Nanobody mutants against YedF

The target is the bacterial sulfurtransferase-like selenium metabolism protein YedF.

Target sequence: MDYHQQKSKKGVKMSKSMVVLFTRNGMGEGPAELQQNLAEKYLTLTLESNDLPERIVFYTEGVNLVCEGSRVLPQLKEFESRGVDLLICKTCTDTFGVTDKVRVGIIGGMPDILETLQKAEKVVSL

Starting nanobody, numbered sequentially along the chain: QLQLVESGGGLVQPGGSLRLSCAASGFGSNILAMAWVRQPHGKGLEYIAQIYSYVGETYYSDSVKGRFTISRDNAKNTLYLQMNSLKPEDTAMYYCAKSTGGIYLSVTYKGQGTQVTVSS

The predicted pose of the binder on its target:
């Protein structure tokens, strides 16, 4: 018998082995407000589509998106509640001094990130 | 498809020990966090221990801290729970689970369970 709290159910289609990667504190390159607006819109529309990645990876400045104060924490918590892994680079959070400010996801290392990226069928880098 | 298969349960006297195992297979990505949860008959699920893949950091509920030890063999994709100083209150179905993080974790998938019964 499956655990009754399973997030993925029949009728919800997850992209097979799709991984989304955030390397910036937002989406794309440009003014910070635009980067933030685009990240928020992307994450919101992805949740609405119900075609979810297996995992979202955050490294370099992307780790700031999972920290206290981030505009996208509500969306990221929703991804997590739907069973999407959020993988966060420990070297990065240590470098920025924000490890204690992480509010969502699982802090991991480069071996986790390497395996994730190598086994993905599709990587969407933002 | 992810499969989690628990084993090692059984009948044991108070004060005894058991070692539970959980074999994980069929996942495309490594499992970042794994947990043991238990369900006493007729009661809700109790989260008891968690381990993270990278740093091996662990968490234990107060009810088992100091008596139970969670561990993981990444090479074999196997999770373990060493249970010492067992009490009748530890009687429950024990499940291995994939979690999404934090101590207020959401269990997203669990196995079929293995029964542990502690009685004289």
């Amino acid at each position: 018998m499956d655990y009754h709290q399973q997030k993925s159910k029949k009728g919800v289609k997850m992209s097979k082995s799709m991984v989304v990667l955030f390397t910036r504190n937002g989406m794309g390159e440009g003014p910070a407000e635009l980067q933030q607006n685009l990240a928020e819109k992307y994450l919101t529309l992805t949740l609405e589509s119900n075609d979810l990645p297996e995992r979202i990876v955050f490294y370099t400045e992307g780790v700031n998106l999972v920290c206290e104060g981030s505009r996208v924490l509500p969306q990221l918590k929703e991804f997590e509640s739907r069973g999407v892994d959020l993988l966060i680079c420990k070297t990065c959070t240590d470098t920025f001094g924000v490890t204690d400010k992480v509010r969502v996801g699982i802090i991991g290392g480069m071996p986790d990130i390497l395996e994730t990226l190598q086994k993905a069928e599709k990587v969407v880098s933002l | 498809q992810l499969q989690l298969v628990e084993s090692g349960g059984g009948l044991v006297q108070p004060g005894g020990s058991l070692r539970l195992s959980c074999a994980a297979s069929g996942f495309g990505s490594n499992i970042l966090a794994m947990a043991w949860v238990r369900q006493p008959h007729g009661k809700g699920l109790e989260y008891i221990a968690q381990i993270y893949s990278y740093v091996g950091e662990t968490y234990y509920s107060d009810s088992v801290k100091g008596r139970f030890t969670i561990s993981r063999d990444n090479a074999k994709n196997t999770l373990y729970l060493q249970m010492n100083s067992l009490k009748p209150e530890d009687t429950a179905m024990y499940y291995c689970a994939k979690s999404t993080g934090g101590i207020y974790l959401s269990v997203t998938y669990k196995g079929q369970g293995t029964q542990v019964t502690v009685s004289s």

All structures and effects on binding described here are computed predictions, not laboratory measurements.

1. What happens when the binder's Leu32 changes to Pro, Tyr54 to Ile and Ser99 to Tyr? Prediction: This mutant is predicted to destabilize the complex greatly, so the starting design stays. Leu32 originally rests against the target's Arg55, Asp85, Leu87, Ile106 and Asp112, and Tyr54 against its Lys90, Gly108, Gly109 and Pro111. The mutant cannot be placed reliably, perhaps because smaller side chains leave both patches poorly covered.

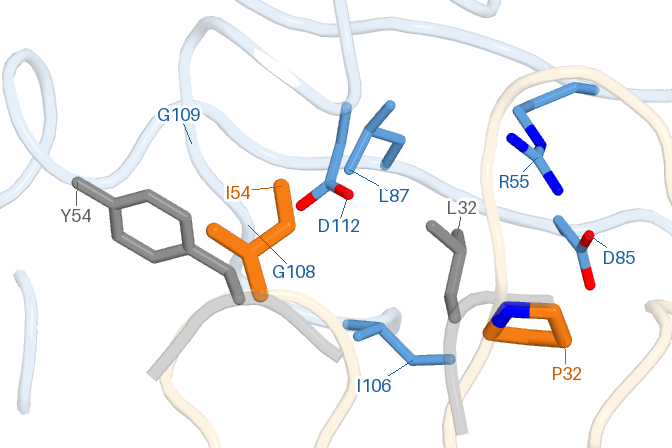
Tyr54 to Ile and Leu32 to Pro on the earlier pose, with old side chains gray, new ones orange and target residues, including Arg55, Leu87 and Gly109, blue. Throughout, dashed lines are the polar contacts of just the one model drawn; the text goes by what most predictions agree on, which may be fewer bonds.

2. What if the binder's Ala33 changes to Leu and Thr100 to Asn? Prediction: Stability is predicted to stay about the same, and neither change is kept. Leu33 fits against target Ile106, which alanine only grazed, and Asn100 adds a hydrogen bond to the backbone of target Glu80. Binder Tyr54 loses contact with target Gly108, possibly offsetting these gains.

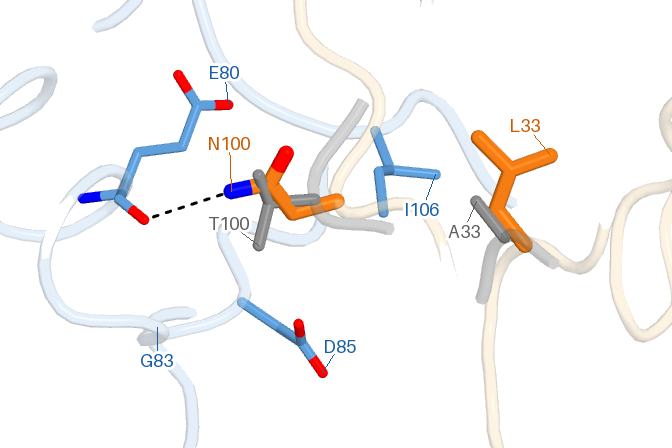
Thr100 to Asn and Ala33 to Leu, with target Glu80, Gly83, Asp85 and Ile106.

3. How does the binder fare with Ser29 to Phe, Gly102 to Thr and Tyr104 to Ser? Prediction: The changes are predicted to stabilize the complex, making this the best design so far. Ser29 offered a hydrogen bond to target Glu54, whereas the phenyl ring nestles among the target's Ser17, Val19, Glu54, Arg55, Thr116, Lys119 and Ala120. Even charged residues have carbon-rich stems that can line such a pocket. Thr102 only brushes target Glu80, and position 104 has no lasting contact either way, so Phe29 is the likeliest contributor, though it is not tested alone.

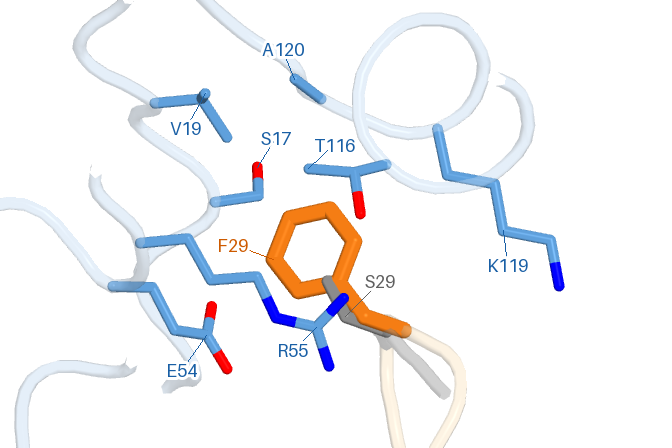
Ser29 to Phe, with target residues including Val19, Glu54, Arg55 and Thr116.

4. What follows from changing the binder's Phe29 to Gln and Asn30 to Asp? Prediction: The pair is predicted to destabilize the complex severely and is dropped. Gln29 forms hydrogen bonds with target Glu54 and Thr116 but loses the ring's contacts with Ser17, Val19, Lys119 and Ala120. Asp30 keeps a backbone hydrogen bond to target Arg55 while giving up the side-chain bonds to Arg55 and Asp112. It gains a salt bridge to target Lys119, but nearby Glu115 probably repels it.

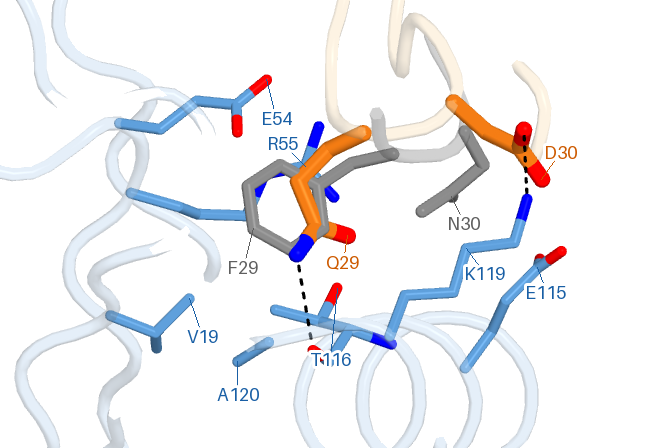
Phe29 to Gln and Asn30 to Asp, with target Glu54, Arg55, Glu115 and Lys119.

5. What do Ala33 to Leu and Thr102 to Gly do for the binder? Prediction: They are predicted to stabilize the complex, and both are carried forward. Leu33 again makes a fuller hydrophobic contact with target Ile106, while position 102 trades a faint touch on target Glu80 for one on Gly105. Better packing may help, but Leu33 brought no net gain in mutant 2, so its value may depend on the accompanying changes.

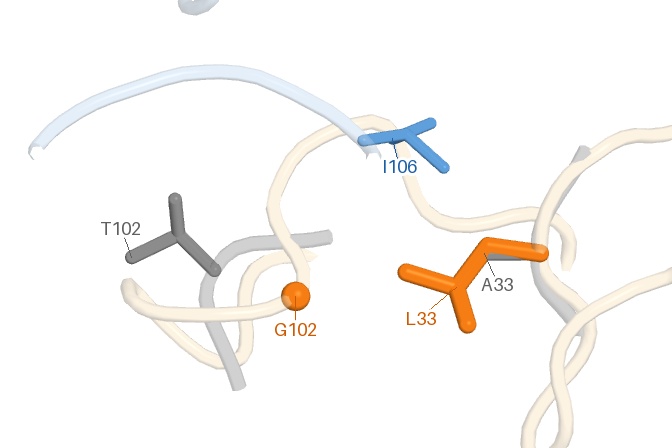
Thr102 to Gly and Ala33 to Leu, with target Ile106 and the old binder laid onto the new pose.

6. What if the binder's Leu32 changes to Gln, Val55 to Tyr and Val107 to Tyr? Prediction: A large destabilization is predicted, and the best design so far stands. No dependable pose emerges. Polar glutamine may suit the target's Leu87 and Ile106 poorly, and tyrosine may be too bulky where Val55 met target Lys90. Val107 had only a marginal contact with target Tyr3 to lose.

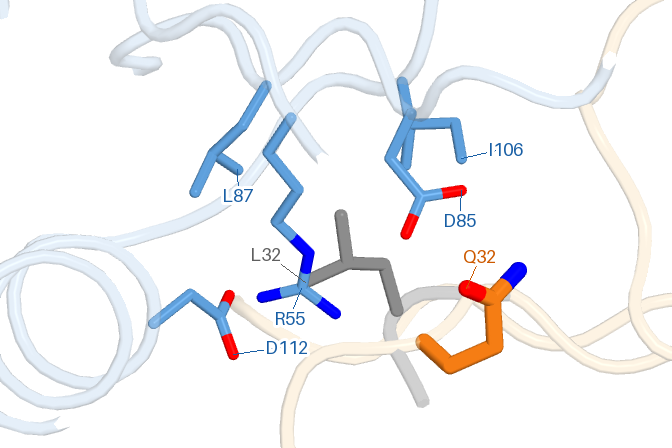
Leu32 to Gln on the earlier pose, with target Arg55, Leu87 and Ile106.

7. How does the binder respond to Glu57 to Gly, Thr100 to Ser and Tyr109 to Ala? Prediction: This mutant is predicted to stabilize the complex and becomes the best design so far. Position 57 has no persistent contact before or after, Ser100 loses threonine's hydrogen bond to the backbone of target Glu80, and Ala109 gives up a light touch on target Tyr3. Binder Tyr54 trades target Gly109 for Asp112, while binder Val55 picks up Gly109. These contacts do not clearly explain the gain.

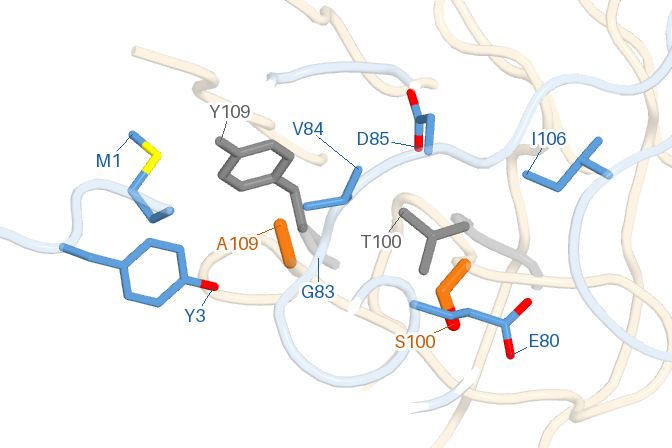
Thr100 to Ser and Tyr109 to Ala, with target Tyr3, Glu80 and Gly83.

8. What comes of changing the binder's Tyr54 to Arg, Val55 to Trp and Ser100 to Trp? Prediction: Together they are predicted to destabilize the complex sharply, and none is kept. Tyr54 had lain against target Pro111 and Asp112, and Val55 against target Lys90, Gly108 and Gly109. The mutant has no trustworthy pose. A close fit against glycine backbone may leave little room for tryptophan, and arginine may replace an aromatic face poorly.

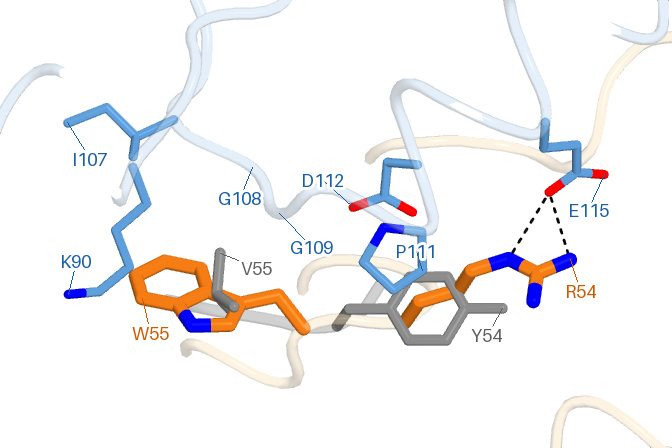
Val55 to Trp and Tyr54 to Arg, with target Lys90, Gly109, Pro111 and Asp112.

9. What about Asn30 to Thr with Leu32 to Phe in the binder? Prediction: The complex is predicted to be far less stable, so both are discarded. With no reliable pose, the reasons are inferred from the old contacts. Threonine may not reproduce asparagine's hydrogen bonds to target Arg55 and Asp112, and a rigid ring may not fit leucine's place beside target Leu87 and Ile106.

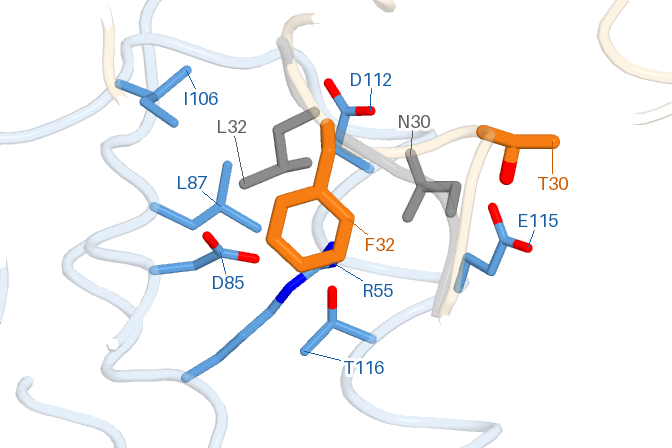
Leu32 to Phe and Asn30 to Thr on the earlier pose, with target Arg55, Leu87 and Asp112.

10. What if the binder's Gly28 changes to Ser, Asn30 to Tyr and Val55 to Gly? Prediction: This set is predicted to destabilize the complex greatly and is not retained. Its placement is uncertain. Tyrosine lacks the compact amide that linked target Arg55 and Asp112, and glycine has no side chain to lay against target Lys90. Gly28 scarcely reached target Lys119, but its flexibility may matter to the loop.

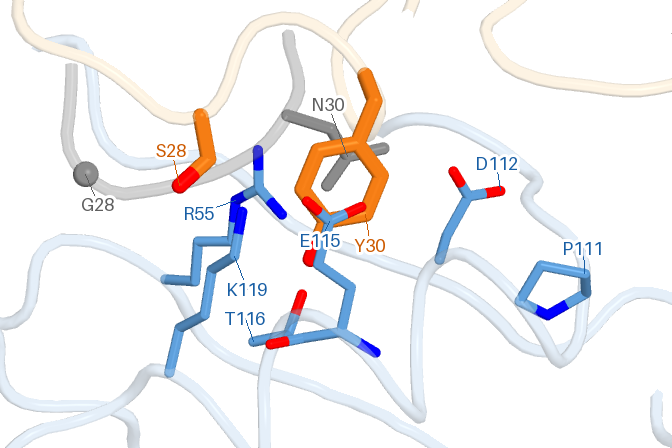
Asn30 to Tyr and Gly28 to Ser on the earlier pose, with target Arg55, Asp112 and Lys119.

11. How do Gly28 to Ser, Ser100 to Gly and Gly101 to Ser affect the binder? Prediction: They are predicted to destabilize the complex strongly, leaving the best design so far unchanged. Gly28 only skimmed target Lys119, and the other two skimmed target Glu80, Gly105 and Ile106. Such light contacts do not explain why no convincing pose remains. One or both original glycines may allow backbone shapes that serine disfavors.

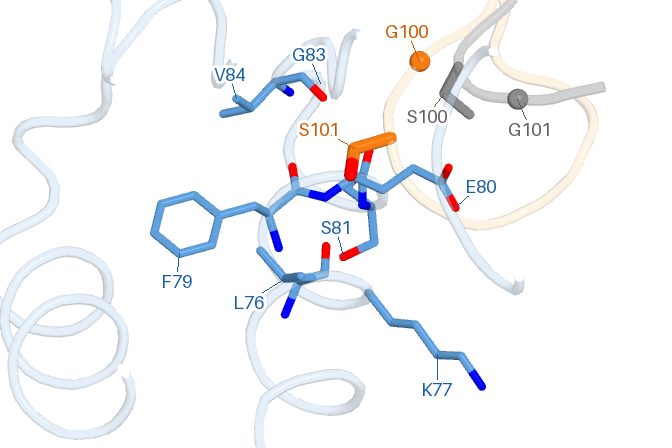
Gly101 to Ser and Ser100 to Gly on the earlier pose, with target Lys77, Glu80 and Gly83.

12. What results from changing the binder's Phe27 to Leu, Lys98 to Glu and Thr108 to Ile? Prediction: A much less stable complex is predicted, and the mutant is set aside. Lys98 formed a salt bridge with target Asp85. Glu98 puts a like charge near that aspartate and pairs with target Lys7 in a shifted pose. Position 108 leaves target Gly83, and position 27 loses its faint contacts. Charge repulsion is a plausible cause, though it is not isolated.

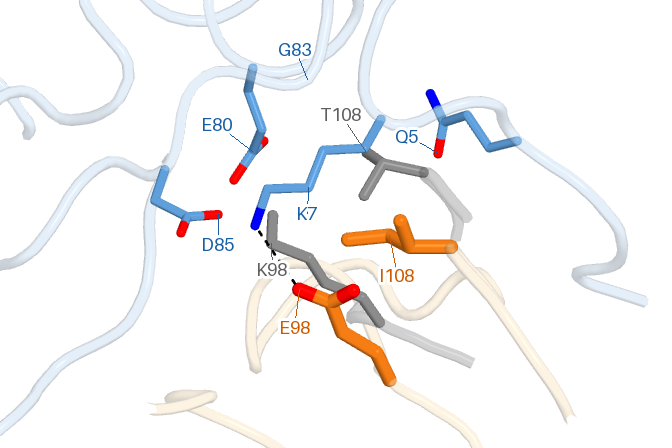
Lys98 to Glu and Thr108 to Ile, with target Gln5, Lys7, Gly83 and Asp85.

13. What if the binder's Tyr52 changes to Gln and Ala109 to Tyr? Prediction: The two are predicted to destabilize the complex and are not adopted. Tyr52 leaned on target Ile106, whereas glutamine hardly reaches Ile106 and Ile107. Position 109 makes no lasting contact in either form. Binder Ser100 gains hydrogen bonds to the target's Gly83 backbone and Asp85, but these apparently cannot make up for the lost aromatic packing.

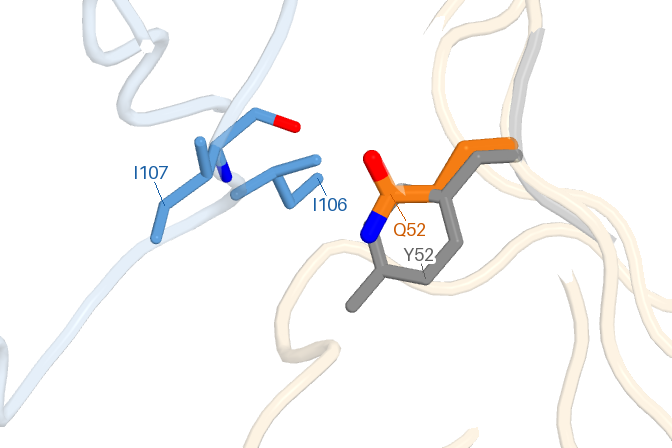
Tyr52 to Gln, with target Ile106 and Ile107.

14. How does the binder fare with Leu32 to Pro, Val55 to Ser and Ser100 to Gly? Prediction: The combination is predicted to destabilize the complex and is dropped. Pro32 still meets target Arg55, Leu87 and Ile106 but loses Asp85 and Asp112. Ser55 holds none of valine's contacts, while Gly100 keeps the same light ones as serine. Binder Asn30 also loses a hydrogen bond to target Arg55, suggesting that the disturbance spreads to neighbors.

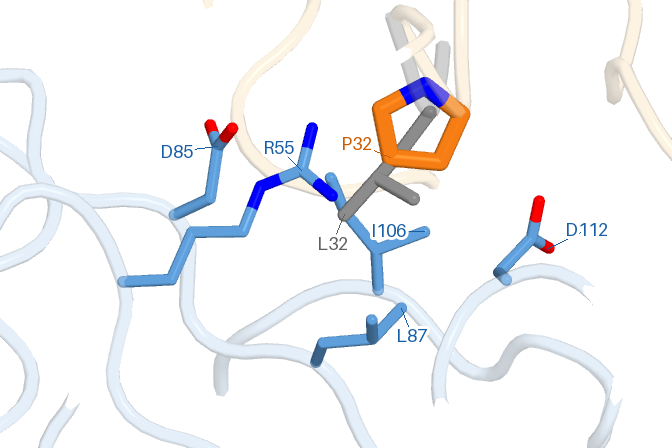
Leu32 to Pro, with target Arg55, Asp85, Leu87, Ile106 and Asp112.

15. What happens when the binder combines Gly28 to Ser, Leu32 to Pro and Ala109 to Tyr? Prediction: These changes are predicted to destabilize the complex severely, and none carries forward. The pose moves, Pro32 retains only target Arg55, and binder Asn30 loses its side-chain hydrogen bonds to target Arg55 and Asp112. Contacts at positions 28 and 109 are unchanged. Removing a glycine and adding a proline in one loop may distort it.

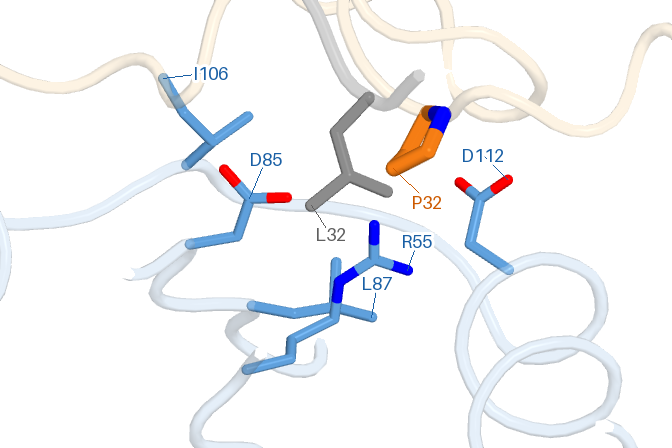
Leu32 to Pro, shown with the target's Arg55, Asp85, Leu87, Ile106 and Asp112.

16. What do Phe29 to Met, Ser99 to Asp and Gly101 to Lys do for the binder? Prediction: They are predicted to destabilize the complex and are not kept. Met29 retains target Val19, Glu54, Arg55 and Thr116 but misses Ser17, Lys119 and Ala120. Asp99, like serine, only grazes target Ile106. Lys101 gains a salt bridge with target Glu80, which may be too little to offset a less completely filled pocket.

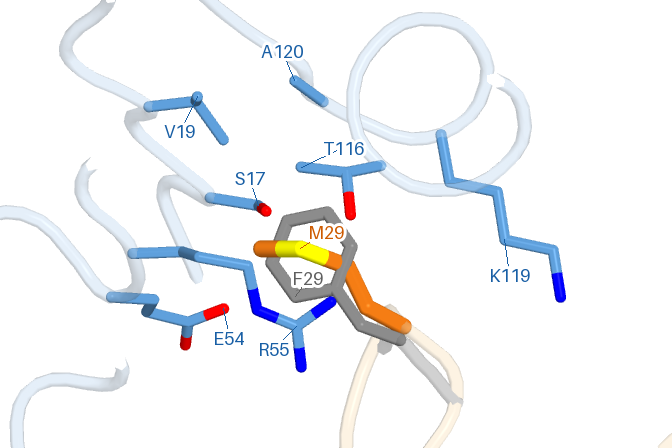
Phe29 to Met, with target residues including Ser17, Val19, Lys119 and Ala120.

The best design overall is mutant 7, predicted to form a far more stable complex than the starting design, with a confidently modelled interface. It carries Ser29 to Phe, Ala33 to Leu, Glu57 to Gly, Thr100 to Ser, Tyr104 to Ser and Tyr109 to Ala.

Final sequence: QLQLVESGGGLVQPGGSLRLSCAASGFGFNILLMAWVRQPHGKGLEYIAQIYSYVGGTYYSDSVKGRFTISRDNAKNTLYLQMNSLKPEDTAMYYCAKSSGGISLSVTAKGQGTQVTVSS

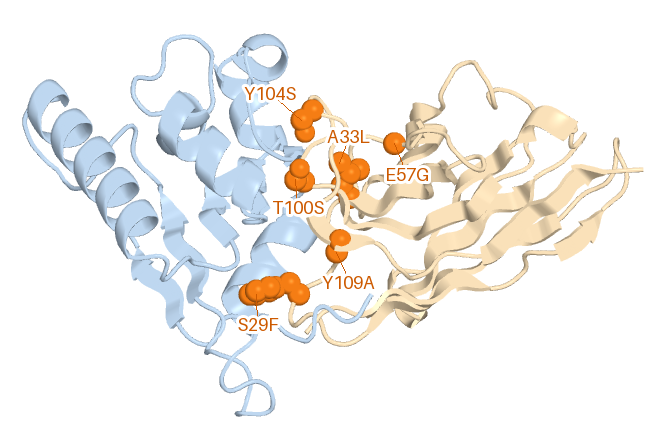
The whole final complex, with the target pale blue, the binder pale orange and side chains that differ from the start as orange spheres.

What does YedF want from a binder? The predictions favor an aromatic ring at binder position 29, in the pocket around target Val19, Thr116 and Ala120, and a neutral amide at 30, hydrogen bonded to target Arg55 and Asp112. They favor leucine at 32 against target Leu87 and Ile106, with binder Leu33 and Tyr52 also covering Ile106. Binder Ser53 bonds to target Asp112, aromatic Tyr54 and compact Val55 cover the surface around target Pro111 and Gly109, and a positive charge at 98 complements target Asp85.

Because the changes come in groups, individual blame is uncertain. Still, the predictions disfavor mutants with proline, glutamine or phenylalanine at binder position 32, a negative charge at 98, or replacements for the binder's Phe29, Asn30, Tyr52, Tyr54 or Val55. They also favor leaving its Gly28 and Gly101 in place, however little these touch the target.